# Designing a minibinder against HNS binding protein

The target, HNS binding protein or possibly one domain of it: MAKTLKLNVSFPMSVVVNTETCKGLEVARAAAREAIKQGTTNGNKRDFMLNVFASDKTTEEVLEIIIRSGVRQLVREELTREMTNDETRATVGDIKVSFEDSSVLARSCDCNACFECKIARGGSDE

The starting binder, 63 residues long: SKKLLKEYKEGKKEVEADIKEAKKAYEASKGKSPSYHMEMKINLGELYFERGFVEELIMMEEQ

The two are predicted to dock like this:
Amino acid sequence: MAKTLKLNVSFPMSVVVNTETCKGLEVARAAAREAIKQGTTNGNKRDFMLNVFASDKTTEEVLEIIIRSGVRQLVREELTREMTNDETRATVGDIKVSFEDSSVLARSCDCNACFECKIARGGSDE
Amino acid sequence: SKKLLKEYKEGKKEVEADIKEAKKAYEASKGKSPSYHMEMKINLGELYFERGFVEELIMMEEQ
Repeated sequence: MAKTLKLNVSFPMSVVVNTETCKGLEVARAAAREAIKQGTTNGNKRDFMLNVFASDKTTEEVLEIIIRSGVRQLVREELTREMTNDETRATVGDIKVSFEDSSVLARSCDCNACFECKIARGGSDE
Repeated sequence: SKKLLKEYKEGKKEVEADIKEAKKAYEASKGKSPSYHMEMKINLGELYFERGFVEELIMMEEQ
């Protein structure tokens, strides 16, 4: 008899993005906004990265989008492939990625504001 | 906004179809030249990035 086992997996990650990459993203975002303003982006309807870069979000938020999106695709596809074999078939659902260190909260913690860190953890979601 | 959401959902369907075909090409490439196999892997990875970004755009428009 086949058995279906449903589980949730979570694990921490740390990703460091260097200053050069952050500056490059600012430049790419400005270029995306200019392209949309000039109407030169209608090459195909799949300008998804362009539209994310040109959005009204901050560069930090766009960086979070890039990282979250990449992790979601990588984990979904690699786990499905690696855990599927002759005996098992794995299906990975929608992966949730949360950034436990709001840059605001991390900078606030330097000021002896443990209450703010406690509040963030006590809320459990952002 | 509603127009954009519809366009993004249609675009996602196109990317998903392309992913399905690119997975077949990737698997078939395992017996071919290493450079061809790598090209198929890169093409598939680019499609995953496209899907990731359109998924984010959809979430933005649904908020």

The binder initially docks mainly through its second helix. The site combines a hydrophobic patch (target Phe48, Met49, Val52 and Ile65) with a charged surface (target Arg46, Arg68, Arg72, Arg76 and Glu77). All structures and binding effects here come from computation, with nothing measured. Each step changes the working design, the best binder so far, and is compared with it.

## Step 1: Leu4Glu

Binder Leu4, in the first helix, has no stable contact with the target. The modelled interface is essentially unchanged. Glu4 finds no partner either, which probably explains why the charge is tolerated. Leucine stays.

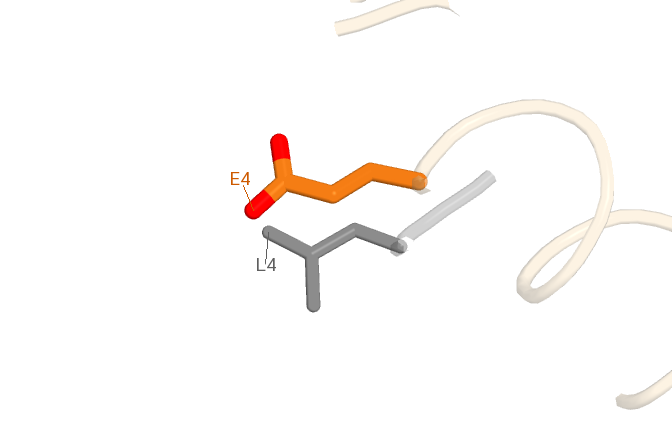
Leu4Glu, with no target residue near enough to draw; close-ups show old side chains in gray, new ones in orange and target residues in blue. Throughout, dashed lines are the polar contacts of just the one model drawn; the discussion ignores those that don't recur across predictions.

## Step 2: Ala17Lys, Lys23Glu, His37Asn, Glu56Asn

Binder Ala17 and His37 lack lasting contacts. Lys23 forms a salt bridge with target Glu77, while Glu56 bridges to target Arg68 and Arg72 and rests against Ile65 and Ser69.

The modelled interface deteriorates sharply, leaving no reliable docking. Removing two complementary charges is a plausible cause, though no single change can be blamed.

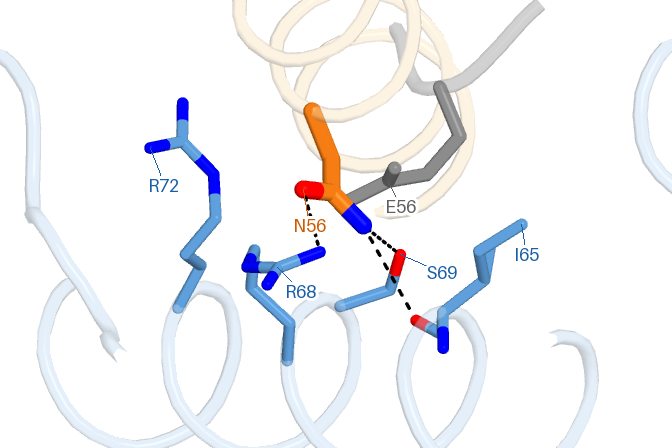
Glu56Asn with target Ile65, Arg68, Ser69 and Arg72.

## Step 3: Leu47Phe, Arg51Lys

In the second helix, Leu47 grazes target Arg46. Binder Arg51 bridges to target Glu77, hydrogen-bonds to Gln73 and lies against the similarly charged Arg76.

A large deterioration of the modelled interface follows, and the binder's placement becomes uncertain. Lysine keeps the charge but may not reproduce arginine's hydrogen bonding; the bulkier phenylalanine could also be responsible.

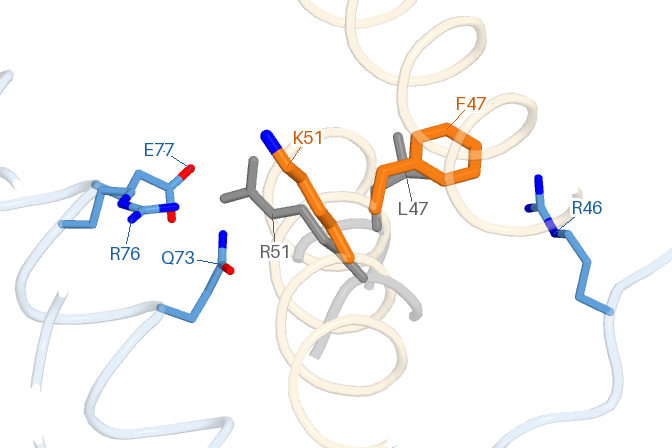
Arg51Lys and Leu47Phe with target Arg46, Gln73, Arg76 and Glu77.

## Step 4: Tyr8Ser, Lys23Arg

Both positions are in the first helix, where Tyr8 leans on target Phe48 and Lys23 pairs with target Glu77. The modelled interface deteriorates severely, with no dependable pose. Serine gives up an aromatic contact and arginine reshapes a charged one, so either could matter.

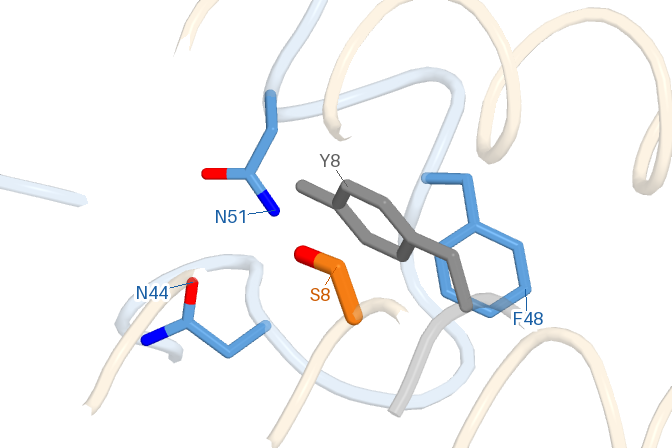
Tyr8Ser with target Asn44, Phe48 and Asn51.

## Step 5: Arg51Thr, Glu55Lys, Glu56Asp, Leu57Thr

Binder Arg51 and Glu56 make the salt bridges already described. Glu55 bridges to target Arg72 and Arg76 and hydrogen-bonds to Gln73, and Leu57 sits against target Phe48, Asn51 and Val52.

The modelled interface deteriorates greatly, and no trustworthy arrangement emerges. Placing lysine beside arginines while shrinking a hydrophobic side chain probably disturbs both parts of the site.

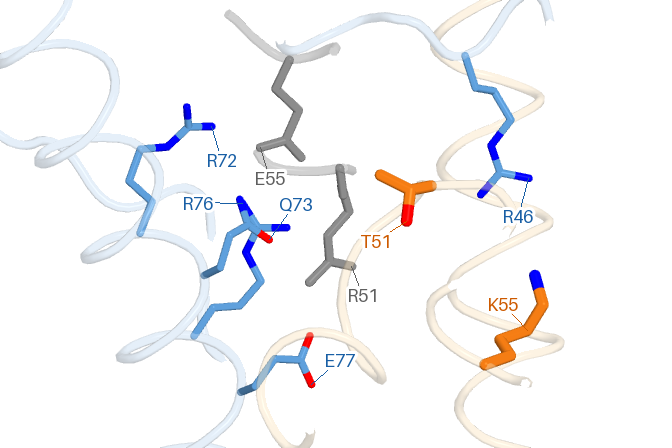
Arg51Thr and Glu55Lys, laid onto the earlier pose, with target Arg46, Arg72, Gln73, Arg76 and Glu77.

## Step 6: Tyr8Ser

The binder tyrosine that touches target Phe48 is now changed alone. The modelled interface holds about level. Ser8 loses the contact, so it appears dispensable here, and the loss in step 4 probably involves Lys23Arg, alone or in combination. The working design keeps tyrosine.

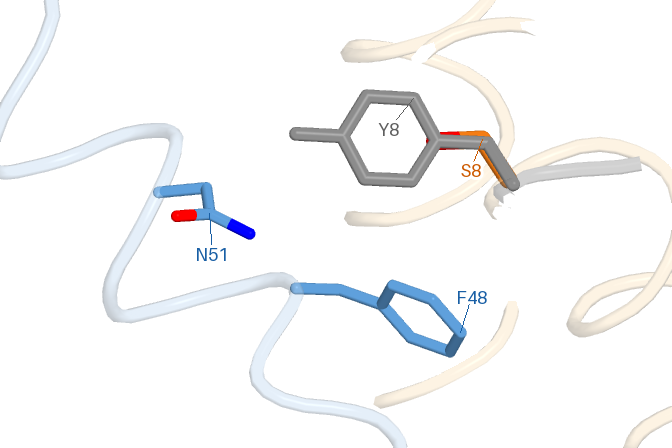
Tyr8Ser with target Phe48 and Asn51.

## Step 7: Arg51Ile

Binder Arg51 reaches target Gln73, Arg76 and Glu77. With isoleucine there, the modelled interface deteriorates drastically and the docking is unresolved. A short, branched hydrocarbon offers neither salt bridge nor hydrogen bond, suggesting that arginine's long polar side chain helps hold this design in place.

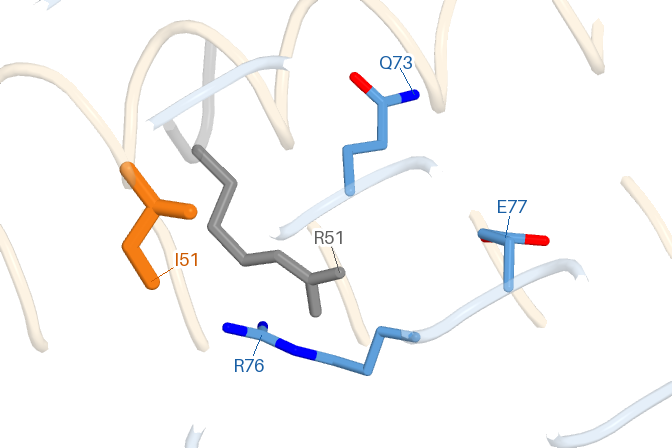
Arg51Ile with target Gln73, Arg76 and Glu77.

## Step 8: Tyr48Lys, Arg51Ile, Glu55Leu, Leu57Gly

Binder Tyr48 lies against target Glu77 and hydrogen-bonds to it. Arg51 and Glu55 engage the charged surface, and Leu57 the hydrophobic patch.

Once more the modelled interface deteriorates steeply, without a credible pose. Arg51Ile does this alone, so little can be learned about the other changes.

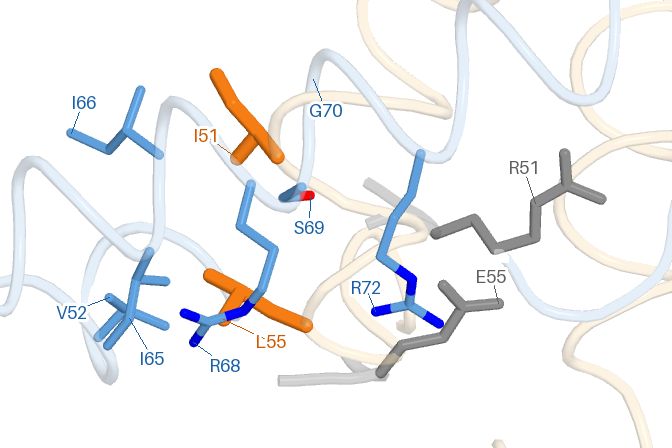
Arg51Ile and Glu55Leu, laid onto the earlier pose, with target residues including Ile65, Arg68, Ser69 and Arg72.

## Step 9: Tyr48Ser

This change removes the binder ring resting on target Glu77. The modelled interface deteriorates. Ser48 still hydrogen-bonds to Glu77 and now touches target Gln73, but binder Arg51 loses its bond to Gln73, and binder Glu55 its bridge to Arg72. The ring may support the surrounding polar network.

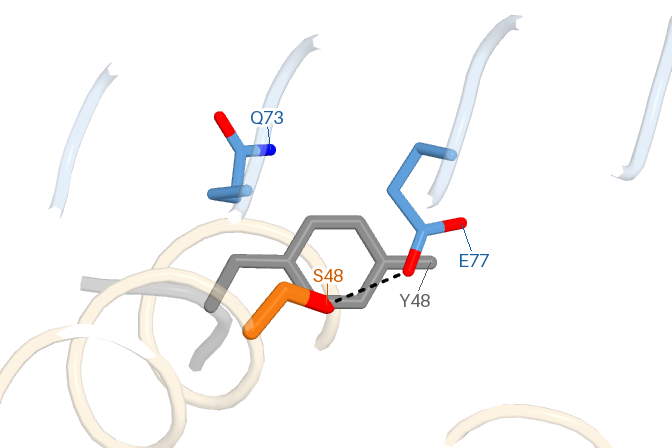
Tyr48Ser with target Gln73 and Glu77.

## Step 10: Leu57Glu

Binder Leu57 nestles against target Phe48, Asn51 and Val52. Glutamate makes the modelled interface deteriorate, and its contacts cannot be assigned reliably. Burying a carboxylate on a largely nonpolar surface is costly, which is the likely reason.

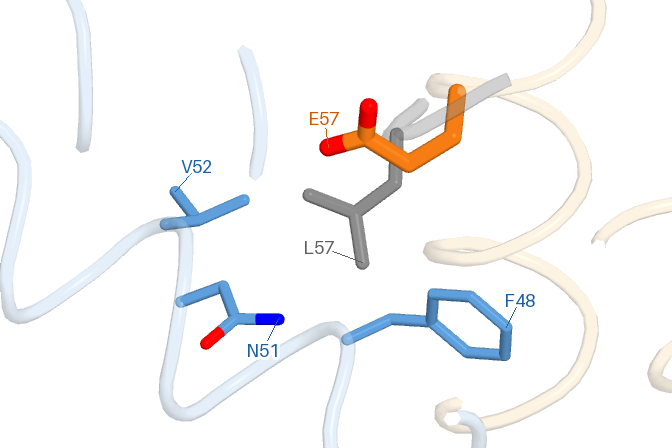
Leu57Glu with target Phe48, Asn51 and Val52.

## Step 11: Tyr8Leu, Val15Leu, Lys23Glu, Tyr48Lys

Binder Tyr8 touches target Phe48, Val15 brushes target Arg46 and Phe48, and Lys23 and Tyr48 both engage target Glu77.

Together these changes make the modelled interface deteriorate. Leu8 retains the Phe48 contact and Leu15 reaches target Lys45. Glu23 has no partner, while Lys48 bridges to Glu77. That bridge may not compensate for losses elsewhere, including binder Arg51's contacts with target Gln73 and Arg76.

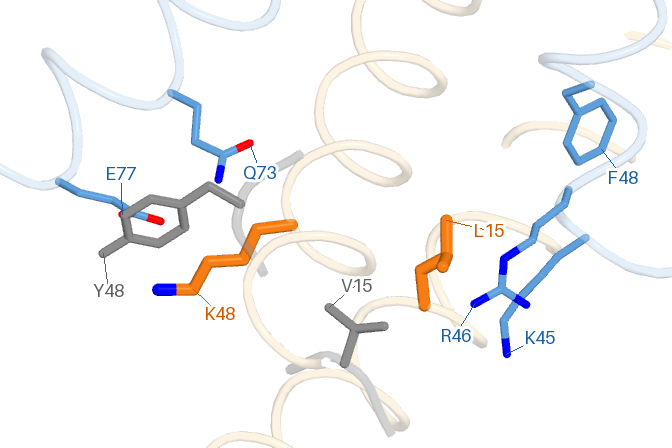
Tyr48Lys and Val15Leu with target Lys45, Arg46, Phe48, Gln73 and Glu77.

## Step 12: Gly52Ala

Binder Gly52, in the second helix, makes a backbone hydrogen bond to target Ser69. The modelled interface improves, and Ala52 enters the working design.

The new methyl group fits against target Ser69 and Arg72, and binder Glu14 and Val15 gain packing on target Lys45 and Phe48, respectively. Alanine probably fills a small gap and steadies the helix, outweighing the hydrogen bonds lost by binder Tyr48 and Arg51.

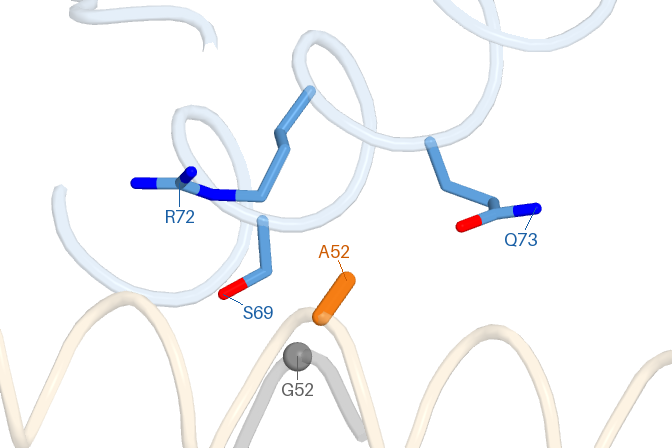
Gly52Ala with target Ser69, Arg72 and Gln73.

## Step 13: Phe49Asp, Ala52Tyr, Glu56Asp, Met60Glu

Binder Phe49 covers target Met49, Ser69 and Gly70, and Ala52 touches Ser69 and Arg72. Glu56 bridges to target Arg68 and Arg72, and Met60 rests on target Ile65.

The modelled interface deteriorates heavily, with no convincing docking. Tyrosine may crowd alanine's space, and two nonpolar contacts become charged, but these effects cannot be separated.

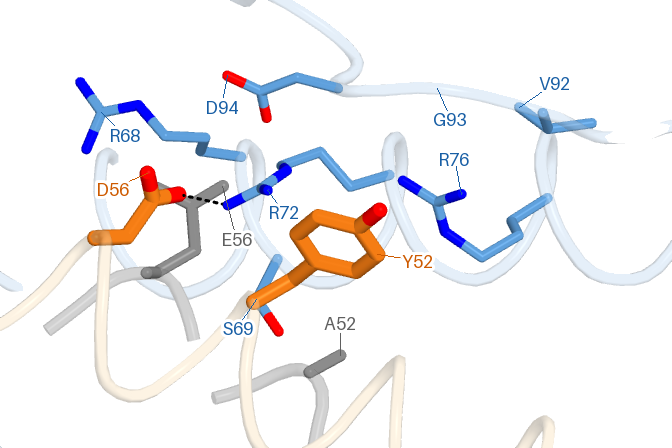
Glu56Asp and Ala52Tyr with target residues including Arg68, Ser69, Arg72 and Arg76.

## Step 14: Glu7Gln, Phe49Asp

Binder Glu7 has no persistent partner, while Phe49 lies over target Met49, Ser69 and Gly70. The modelled interface deteriorates.

The binder shifts, with Gln7 skimming target Asn51 and Asp49 contacting target Arg72 and bridging to Arg76. The bridge apparently fails to repay the lost packing, including that of binder Ala52 on Ser69.

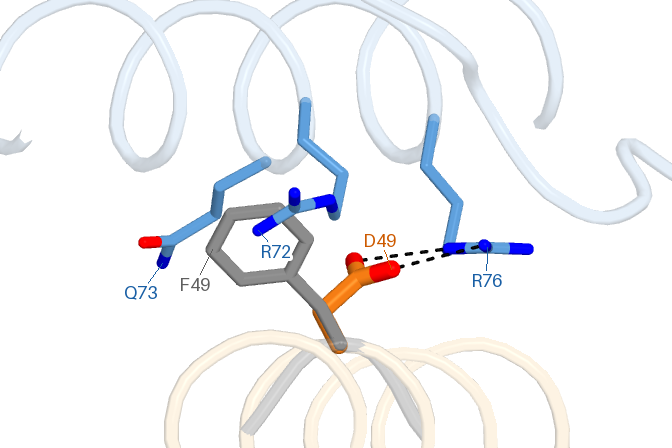
Phe49Asp with target Arg72, Gln73 and Arg76, the old binder laid onto the new pose.

## Step 15: Phe53Met

Binder Phe53 sits within the hydrophobic patch, touching target Phe48, Met49, Val52, Phe53, Ile65 and Ser69. Methionine causes a large deterioration of the modelled interface.

Met53 reaches only target Phe48, Met49 and Ile66, and binder Leu57 loses its hold on Phe48. Hydrophobicity alone seems insufficient: the broad, rigid ring probably fills this space better.

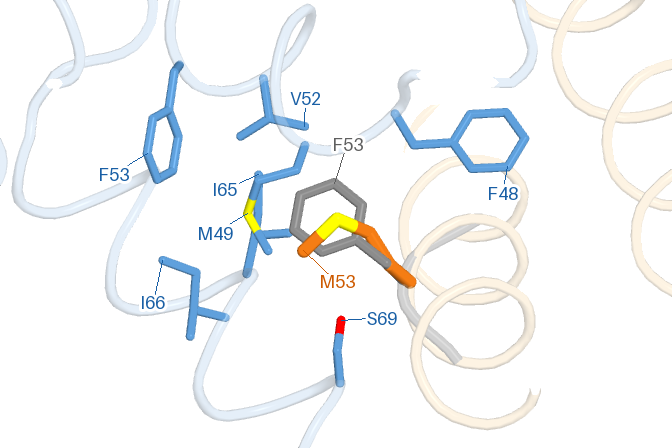
Phe53Met with target Phe48, Met49, Val52, Phe53, Ile65, Ile66 and Ser69.

## Step 16: Glu14Lys, Arg51Thr

Binder Glu14 lies against target Lys45 and Arg46, bridging to the lysine. Arg51 now merely sits near the like charge of target Arg76.

The modelled interface deteriorates. Lys14 scarcely reaches Arg46, Thr51 has no lasting contact, and binder Glu56 loses its bridge to target Arg68. Charge reversal beside a basic loop may contribute, although neither change is isolated.

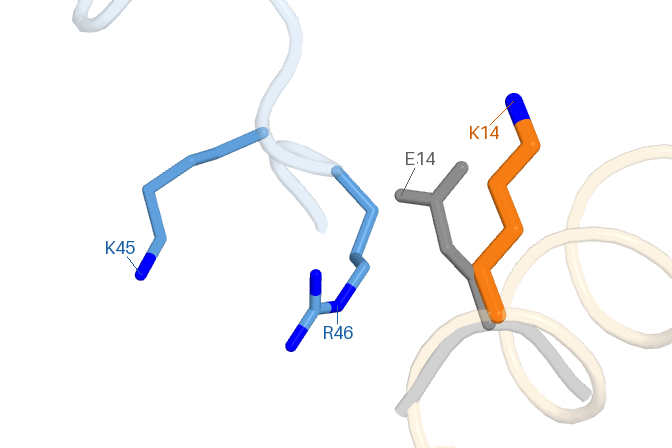
Glu14Lys with target Lys45 and Arg46.

## Step 17: Lys41Asp, Phe49Asp

Binder Lys41, in the second helix, has no regular partner, and Phe49 still covers target Met49, Ser69 and Gly70. The modelled interface improves, so both changes are carried forward.

The pose shifts. Asp49 touches target Arg72 and bridges to Arg76, Asp41 grazes target Thr80, Ala90 and Thr91, and binder His37 reaches target Arg89. Since Phe49Asp accompanied a loss in step 14, the gain probably depends on Lys41Asp, which may let the helix approach this arginine-rich region.

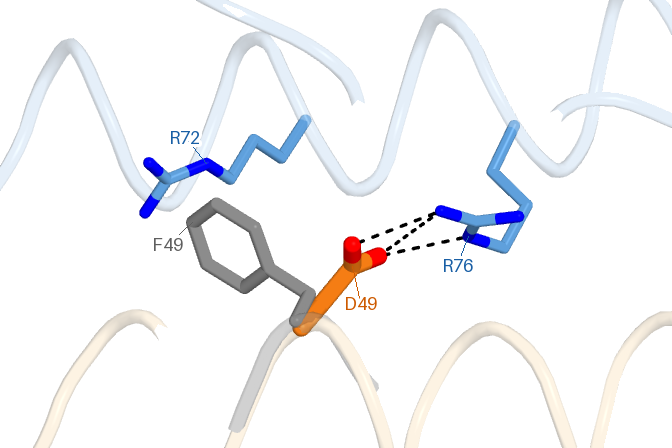
Phe49Asp with target Arg72 and Arg76, the old binder laid onto the new pose.

## Step 18: Glu7Gln, Val15Ile, His37Asn, Glu46Lys

Binder Glu7 skims target Asn51, Val15 touches target Arg46 and Phe48, and His37 rests on target Arg89. Binder Glu46 sits near the like charge of target Glu77.

The modelled interface improves, and the working design takes all four changes. Gln7 hydrogen-bonds to the backbone of target Lys45, Ile15 lies against Phe48, and Asn37 hydrogen-bonds to Arg89, which binder Asp41 now also pairs with. Lys46 bridges to Glu77. Turning repulsion into attraction is a plausible contributor, but the credit belongs to the group.

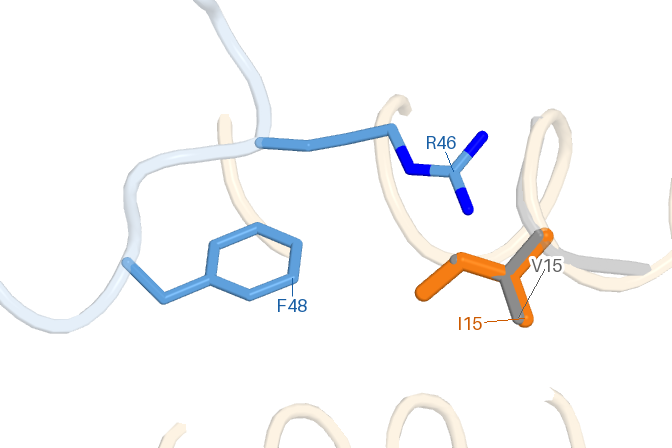
Val15Ile with target Arg46 and Phe48, the old binder laid onto the new pose.

## The resulting design

The best design overall comes from step 18: SKKLLKQYKEGKKEIEADIKEAKKAYEASKGKSPSYNMEMDINLGKLYDERAFVEELIMMEEQ

It carries Glu7Gln, Val15Ile, His37Asn, Lys41Asp, Glu46Lys, Phe49Asp and Gly52Ala. Its modelled interface is confidently predicted and greatly improved over the start.

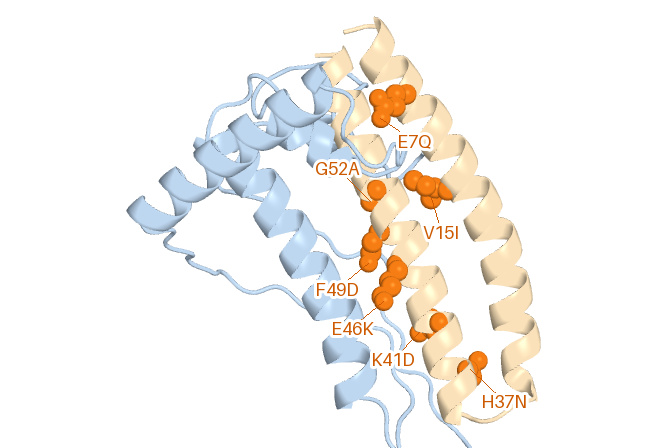
The final complex, with the target pale blue, the binder pale orange and side chains that differ from the start as orange spheres.

## What this target wants

The predictions favor a hydrophobic anchor on target Phe48, Met49, Val52 and Ile65. Binder position 53 prefers phenylalanine and position 57 a nonpolar side chain such as leucine, supported by Ile15, Val54 and Met60. At position 52, alanine is favored over glycine.

Around that anchor, they favor complementary charges. Binder Asp18 and Glu50 meet target Arg46, Glu56 meets Arg72, Asp49 meets Arg76, Glu39 meets Arg81, and Asp41 meets Arg89. Binder Lys46 answers the acidic target Glu77. Aspartate at 49 is favored only alongside aspartate at 41.

The predictions argue against methionine at binder position 53, an acid at 57 and serine at 48, and every variant replacing Arg51 fares worse. These preferences come from particular poses, so they need rechecking whenever the binder shifts.